The target is an SRPBCC family protein from Actinomycetes, or possibly one domain of it. The binder, a nanobody, sits on a site made mostly of strands, where greasy side chains lie among charged ones.

Target sequence: MPEIARRRRTQPPPPHIVYQALIDPDRDPRRPWLILHEDEQRPEVAEMVEPALVVWTSIWPWRRDARIGFELSGSRRSSTTVCWILTVDDPVPDDETILRMRKRVNELINANLRSTFGQ

Starting nanobody: QWQLVESGGGLVQAGGSLRLSCTASGFTVSSFPMGWYRQTAGNEREWVAFIATFGIITYADSVKGRFTISRDNAKNTVYLQMNSLKPEDTAVYYCAAVLKRGRRTIAYWGQGTPVTVSS

The two are predicted to dock like this:
């Protein structure tokens, strides 16, 4: 499956906490973060290896083959380096669509999810 | 019946290299996240490296840059190339296939292959 985007950023808590947030986004209903647009769908967890790996199904109903993989690294006492990788089947979307998809994953993970750990 | 057979372990001097192999039968290695755990005496198994079905790879911080996981679908085999070995890499190394069971996972394990790194 072609990779169309990736981004590596630090999240404050250790990997097991980030892992739990990704496999159960509603675990703390007082701090919702997986806020989807009306043209988006809730992802399912397709693959998981605690605490290192989570793979989501697509959030885009118009691109159901998309996958969002999360590589989680760090120790139990450290922050987590999260590398998310976005893949699709052929044909790949045009560049404008890729940028919009990348922006949405950034918003969900690097802004929304991150803010739940700072509050 | 599913089976994983590890090989390639042994005694090596610090700074040396080993390649571990894990051959599967009863299933295809590309169908599940595959990877390696290791265990020292008196401790729980710790994850080392994993490759997802769509190819995302993750490494524990302690081995990043020194170890490389790969998959050969024609041989139904997963490899762990271990370079720049250190005495703290001494452990029994286990191949695993990881299956999702609801919100939990189970791992199918091989028998383990011991690795000793002398100083």
């Amino acid at each position: 499956m072609p990779e169309i985007a990736r981004r590596r950023r630090t999240q404050p808590p250790p990997p097991h906490i980030v892992y739990q947030a990704l496999i159960d986004p509603d675990r703390d209903p007082r701090r919702p973060w997986l806020i989807l647009h009306e043209d988006e769908q809730r992802p399912e967890v397709a693959e998981m290896v605690e605490p290192a790996l989570v793979v989501w199904t697509s959030i885009w109903p118009w691109r159901r083959d998309a996958r969002i993989g999360f590589e989680l690294s760090g120790s139990r006492r450290s922050s987590t380096t999260v590398c998310w990788i976005l893949t699709v089947d052929d044909p790949v979307p045009d560049d404008e669509t890729i940028l919009r998809m990348r922006k949405r994953v950034n918003e969900l993970i690097n802004a929304n999810l991150r803010s739940t750990f700072g509050q | 019946q599913w089976q994983l057979v590890e090989s390639g372990g042994g005694l090596v001097q610090a700074g040396g290299s080993l390649r571990l192999s894990c051959t599967a039968s009863g299933f295809t290695v590309s169908s599940f996240p595959m990877g390696w755990y290791r265990q020292t005496a008196g401790n729980e198994r710790e994850w080392v490296a994993f490759i997802a079905t769509f190819g995302i790879i993750t490494y524990a911080d302690s081995v990043k840059g020194r170890f490389t996981i790969s998959r050969d679908n024609a041989k139904n085999t997963v490899y762990l190339q271990m370079n720049s070995l250190k005495p703290e890499d001494t452990a029994v190394y286990y191949c695993a296939a990881v299956l999702k069971r609801g919100r939990r996972t189970i791992a199918y394990w091989g028998q383990g292959t011991p690795v000793t790194v002398s100083s």

Every structure and every verdict on binding here comes from a prediction, with nothing measured. Residues are numbered sequentially along each chain, without an antibody scheme.

At the start, the nanobody's CDR2 loop covers target V49, A52, L53, V55 and I85 and meets the glutamates E47 and E71. CDR1 contributes P33, while CDR3 reaches the target around M48 and D24.

What does T58N do in CDR2? It is strongly disfavored by the calculation. Binder T58 rests against target A52 and E71, and with asparagine there the nanobody can no longer be placed reliably. Trading threonine's methyl-bearing branch for a polar amide probably spoils that packing.

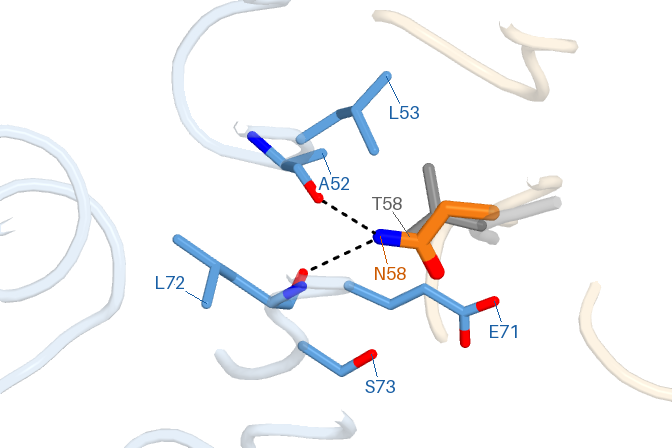
T58N beside target A52, L53 and E71, with the old side chain gray, the new one orange and target residues blue. The close-ups each come from a single predicted structure, whose polar contacts are dashed; the description keeps to bonds found in a majority of the models.

How does F50R+T53Y fare? The modelled interface deteriorates badly. Binder F50 normally covers target V49, while T53 hydrogen-bonds to target E47, including through the backbone. The mutant has no dependable pose. A charge against valine or a bulky ring in threonine's place could each be responsible.

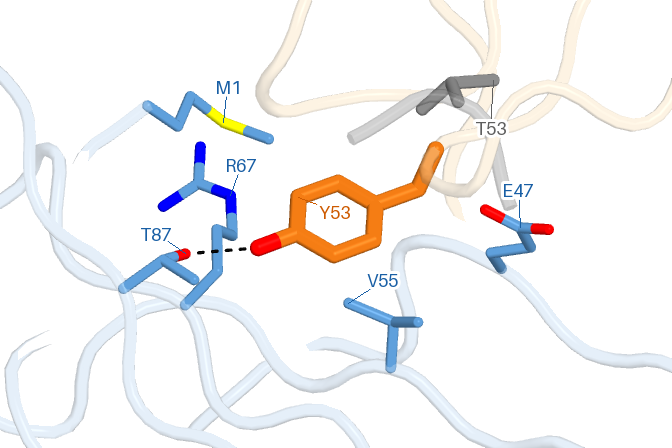
T53Y near target E47, V55 and R67.

What about a positive charge near target E71, with T58K? This is predicted to weaken binding sharply. Lysine could in principle pair with the glutamate, but no convincing complex emerges. Its long, flexible chain may be a poor substitute for threonine's compact fit against target A52.

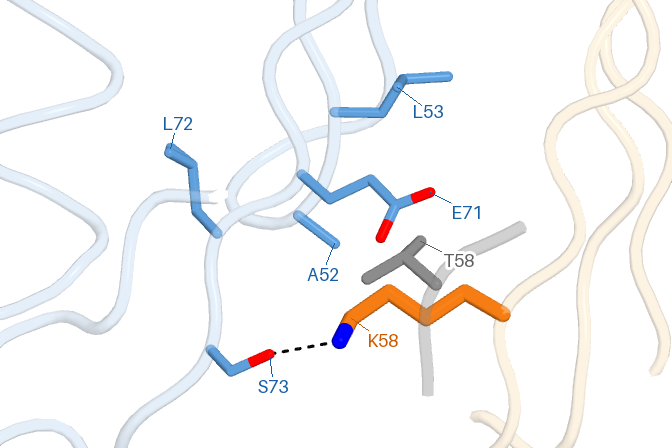
T58K alongside target A52, E71 and S73.

And T58V? The modelled interface improves, making this the best design so far. Valine has nearly the shape of threonine, with a methyl replacing the hydroxyl. It keeps the contacts with target A52 and E71 and adds L53, suggesting that this spot rewards nonpolar surface despite the nearby charge.

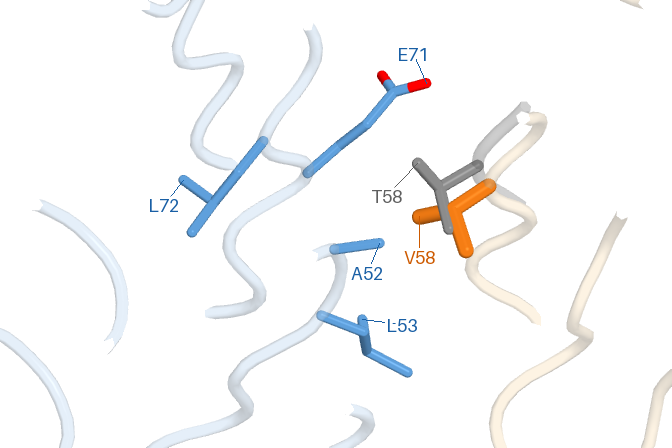
T58V with target A52, L53 and E71.

Building on that, what comes of P33V+V58I? The calculation favors it by a wide margin, and both edits are carried forward. Each position keeps its target partners: E47 and V49 for V33, and A52, L53 and E71 for I58.

Around them, binder I56 gains target V55 and T87, and binder Y59 forms a backbone hydrogen bond to E71, although framework W47 loses target P51. CDR2 may be settling more snugly, but the share due to each edit is unknown.

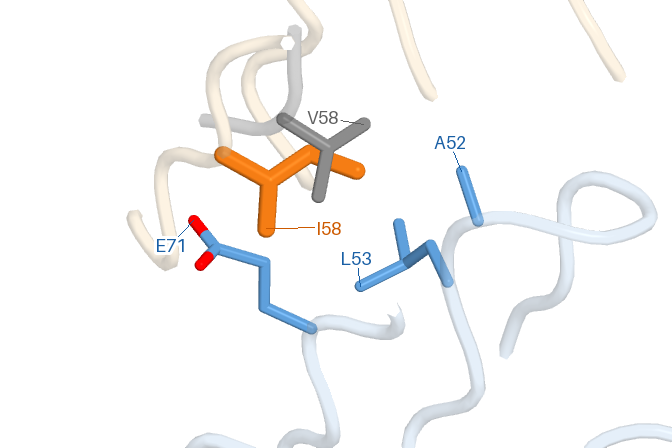
V58I against target A52, L53 and E71.

What happens with V33A+F54W+I58M? Predicted binding is much weaker. Alanine hardly reaches target E47 and V49. Binder F54 lies against target M1, E47 and R67, of which tryptophan keeps only M1, and methionine at 58 gives up target L53. The contacts just gained by binder I56 and Y59 vanish too. All the new side chains are hydrophobic, so shape seems to matter as well as greasiness.

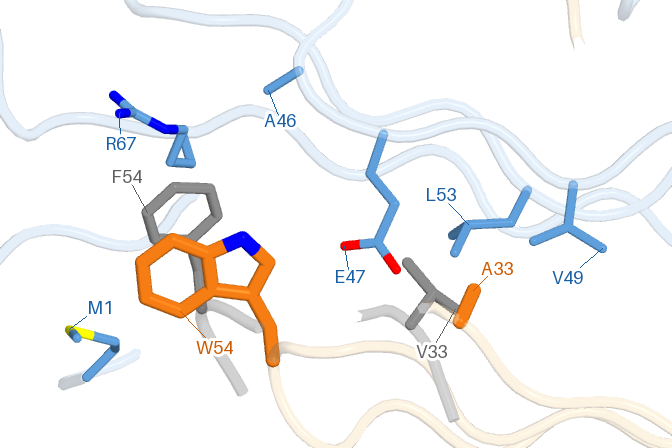
F54W and V33A among target M1, E47, V49 and R67.

Where does I56L+R103Y+T105I lead? To a far poorer modelled interface. Leucine keeps target I85 but loses V55 and T87, tyrosine forfeits the salt bridge from binder R103 to target D24, and isoleucine stays on target M48. Elsewhere, binder V33 loses target V49, F54 loses E47, and the Y59 backbone bond goes. With losses so scattered, no single edit can be blamed.

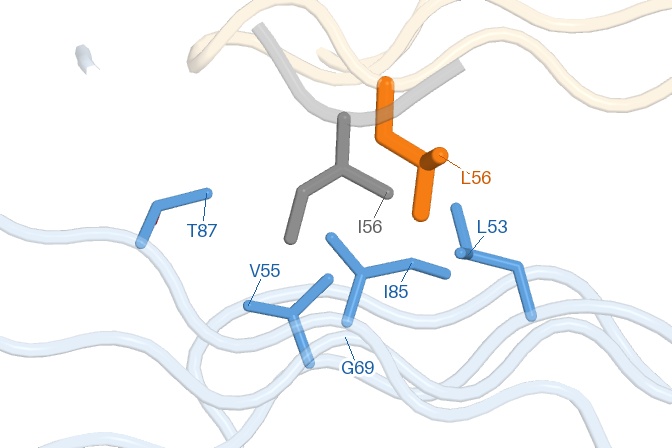
I56L near target V55, I85 and T87.

How is I58Y+R104M received? The calculation heavily disfavors it and finds no trustworthy placement. Binder R104 only grazes target M48, whereas I58 fits against A52, L53 and E71. Crowding by the tyrosine ring is the likelier cause, though the edits are not tested separately.

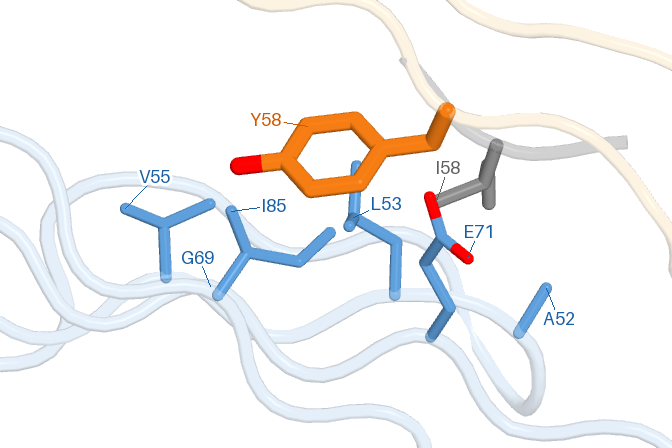
I58Y with target A52, L53, E71 and I85.

What about A52H+F54Y+Y59K, all in CDR2? It is predicted to weaken binding greatly, and the pose becomes uncertain. The binder's own A52 lies at the edge of contact with target E47, L53 and V55, where histidine may lack room. Tyrosine adds a hydroxyl to the ring that meets target M1, E47 and R67. Binder Y59 bonds to E71 through its backbone, so lysine's effect is harder to read.

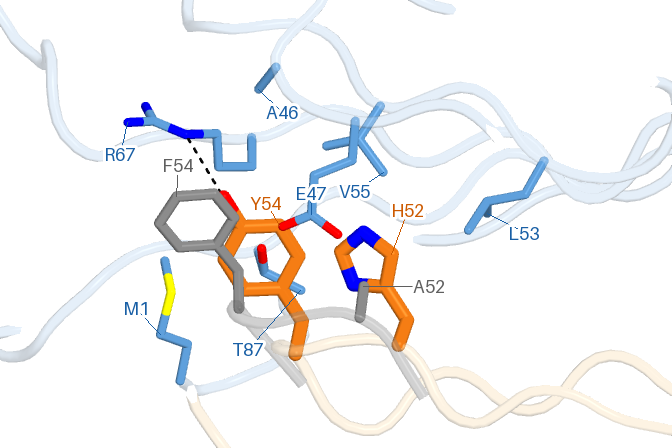
F54Y and A52H near target M1, E47, V55 and R67.

What is the effect of F54W+I56T+T105F? The modelled interface deteriorates severely, leaving no reliable structure to inspect. Threonine puts a smaller, more polar group where binder I56 meets target V55, I85 and T87. The other edits add bulk near target M1 and M48. Lost packing and crowding are both plausible.

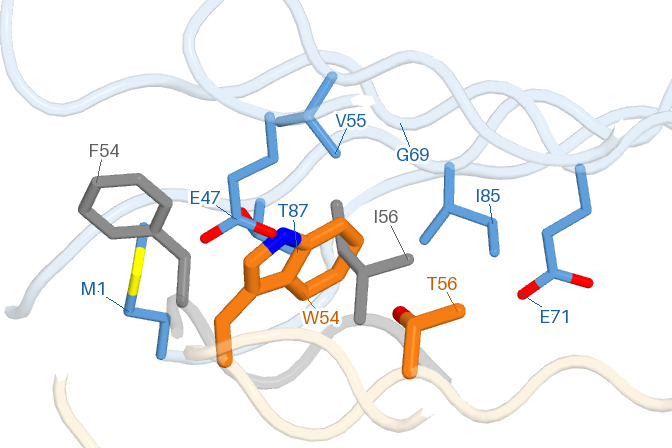
F54W and I56T with target M1, V55, I85 and T87.

And F54W+I57R? This mutant is disfavored, though less drastically. Tryptophan retains target M1, E47 and R67 and adds A46, while arginine, like the isoleucine before it, only brushes E71 and I85. Binder I56 loses target V55, however, so the larger ring may gain its contact at a neighbor's expense.

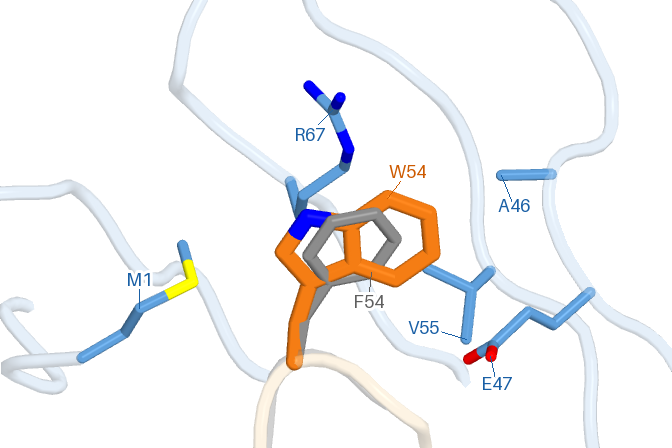
F54W beside target M1, A46, E47 and R67.

How does T53Y+I58Y+R104F turn out? Predicted binding falls steeply, with no clear docking arrangement. Large rings replace the threonine bonded to target E47, the isoleucine against A52, L53 and E71, and the arginine skimming M48. Both tyrosines have appeared in other strongly disfavored mutants, which fits limited room at binder positions 53 and 58 without proving it.

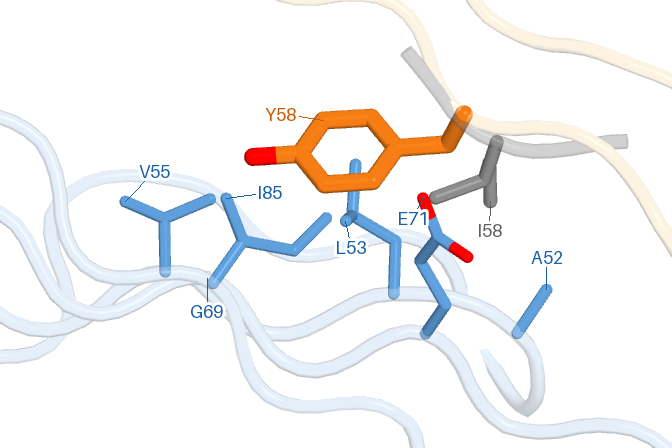
I58Y amid target A52, L53, V55 and E71.

What does R103K do in CDR3? The calculation is essentially indifferent, and arginine stays. Lysine keeps the positive charge but loses the packing and salt bridge with target D24, making only glancing contact with M48. That bridge apparently contributes little, as is common for ion pairs exposed to water.

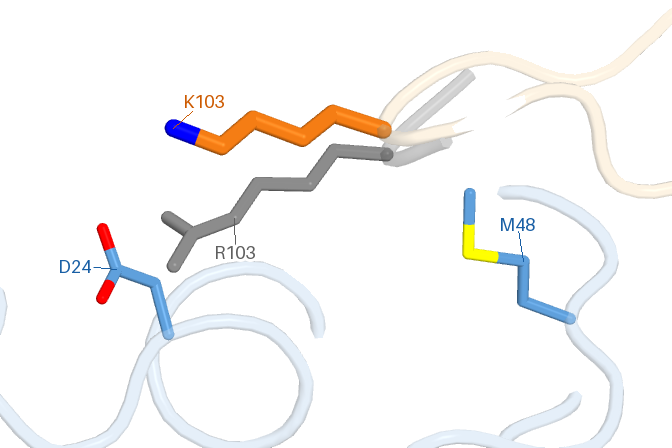
R103K with target D24 and M48.

Further along that loop, what of R104S+T105H+A107I? It is predicted to strengthen binding and becomes the best design so far. Where binder T105 meets only target M48, histidine spreads across M48, V49 and E50 and hydrogen-bonds to the E50 backbone. Position 104 still just grazes M48, and 107 has no lasting target contact before or after. Histidine is the natural explanation, although no mutant isolates it.

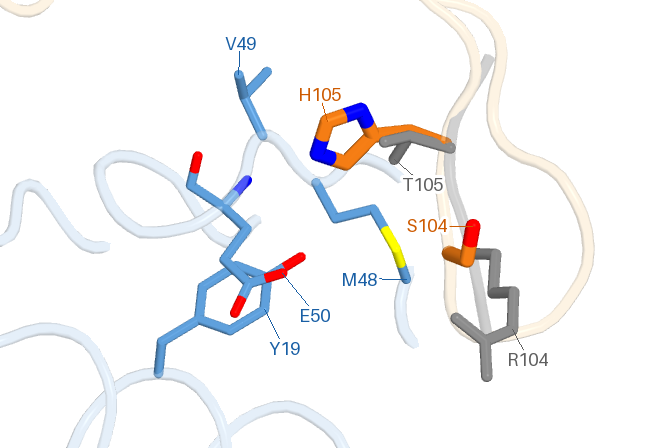
T105H and R104S near target M48, V49 and E50.

What follows from F50H+I57V+I58P? A large deterioration of the modelled interface. Histidine still meets target V49 and position 57 stays peripheral, but proline loses target L53. Binder T53 also loses its backbone hydrogen bond to E47, and I56 shifts from target V55 and T87 to L53 and G69. Proline restricts the backbone and may distort this stretch of CDR2, while histidine offers V49 a more polar partner.

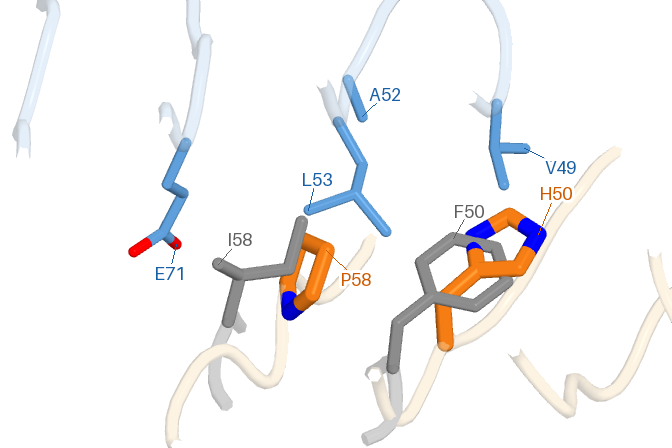
I58P and F50H beside target V49, A52, L53 and E71.

How about I56L+I57T? The calculation favors it, and both edits are kept. Binder position 56 trades target V55 and T87 for I85, and position 57 gives up its faint contact with I85. Meanwhile binder F54 picks up target V55, and F50 gains target A52. The packing seems to be shared out better, though the contacts do not single out a cause. I56L also belongs to an earlier, strongly disfavored mutant, a reminder that a group's result need not apply to each edit.

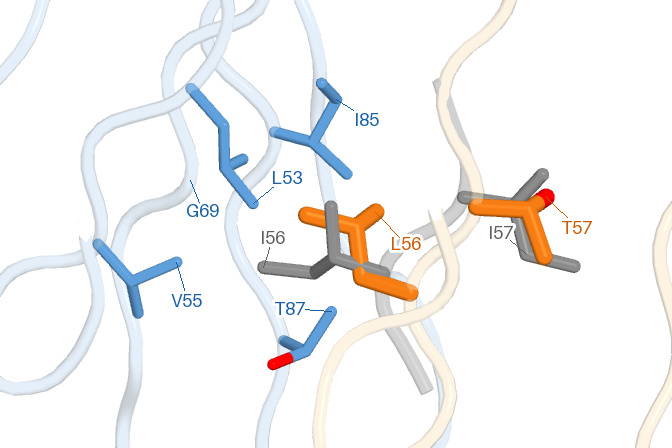
I56L and I57T near target V55, I85 and T87.

That mutant is the best design overall. It carries P33V+I56L+I57T+T58I+R104S+T105H+A107I, and its confidently modelled interface is favored far above the starting one.

Final nanobody: QWQLVESGGGLVQAGGSLRLSCTASGFTVSSFVMGWYRQTAGNEREWVAFIATFGLTIYADSVKGRFTISRDNAKNTVYLQMNSLKPEDTAVYYCAAVLKRGRSHIIYWGQGTPVTVSS

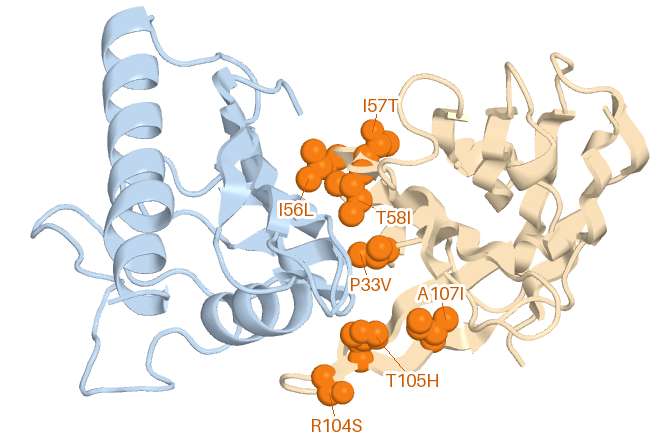
The whole final complex, with the target pale blue, the binder pale orange and side chains that differ from the start as orange spheres.

For this target, the predictions favor closely fitted hydrophobic side chains over V49, A52, L53, V55 and I85. The clearest case is binder position 58, which prefers a branched, nonpolar valine or isoleucine that reaches target L53. The best design surrounds it with V33, F50, F54 and L56, supported by W47, V98 and K100.

The favored polar contacts are hydrogen bonds from binder T53 to target E47, from the Y59 backbone to E71, and from H105 to the E50 backbone. The salt bridge from binder R103 to target D24 looks dispensable, and small polar residues are accepted at binder positions 57 and 104.

The predictions argue most directly against asparagine or lysine at binder position 58. On the less certain evidence of combined edits, they also discourage tyrosine, methionine or proline there, bulky rings at 52 and 53, anything larger than phenylalanine at 54, polar replacements at 50 and 56, and shrinking 33 to alanine.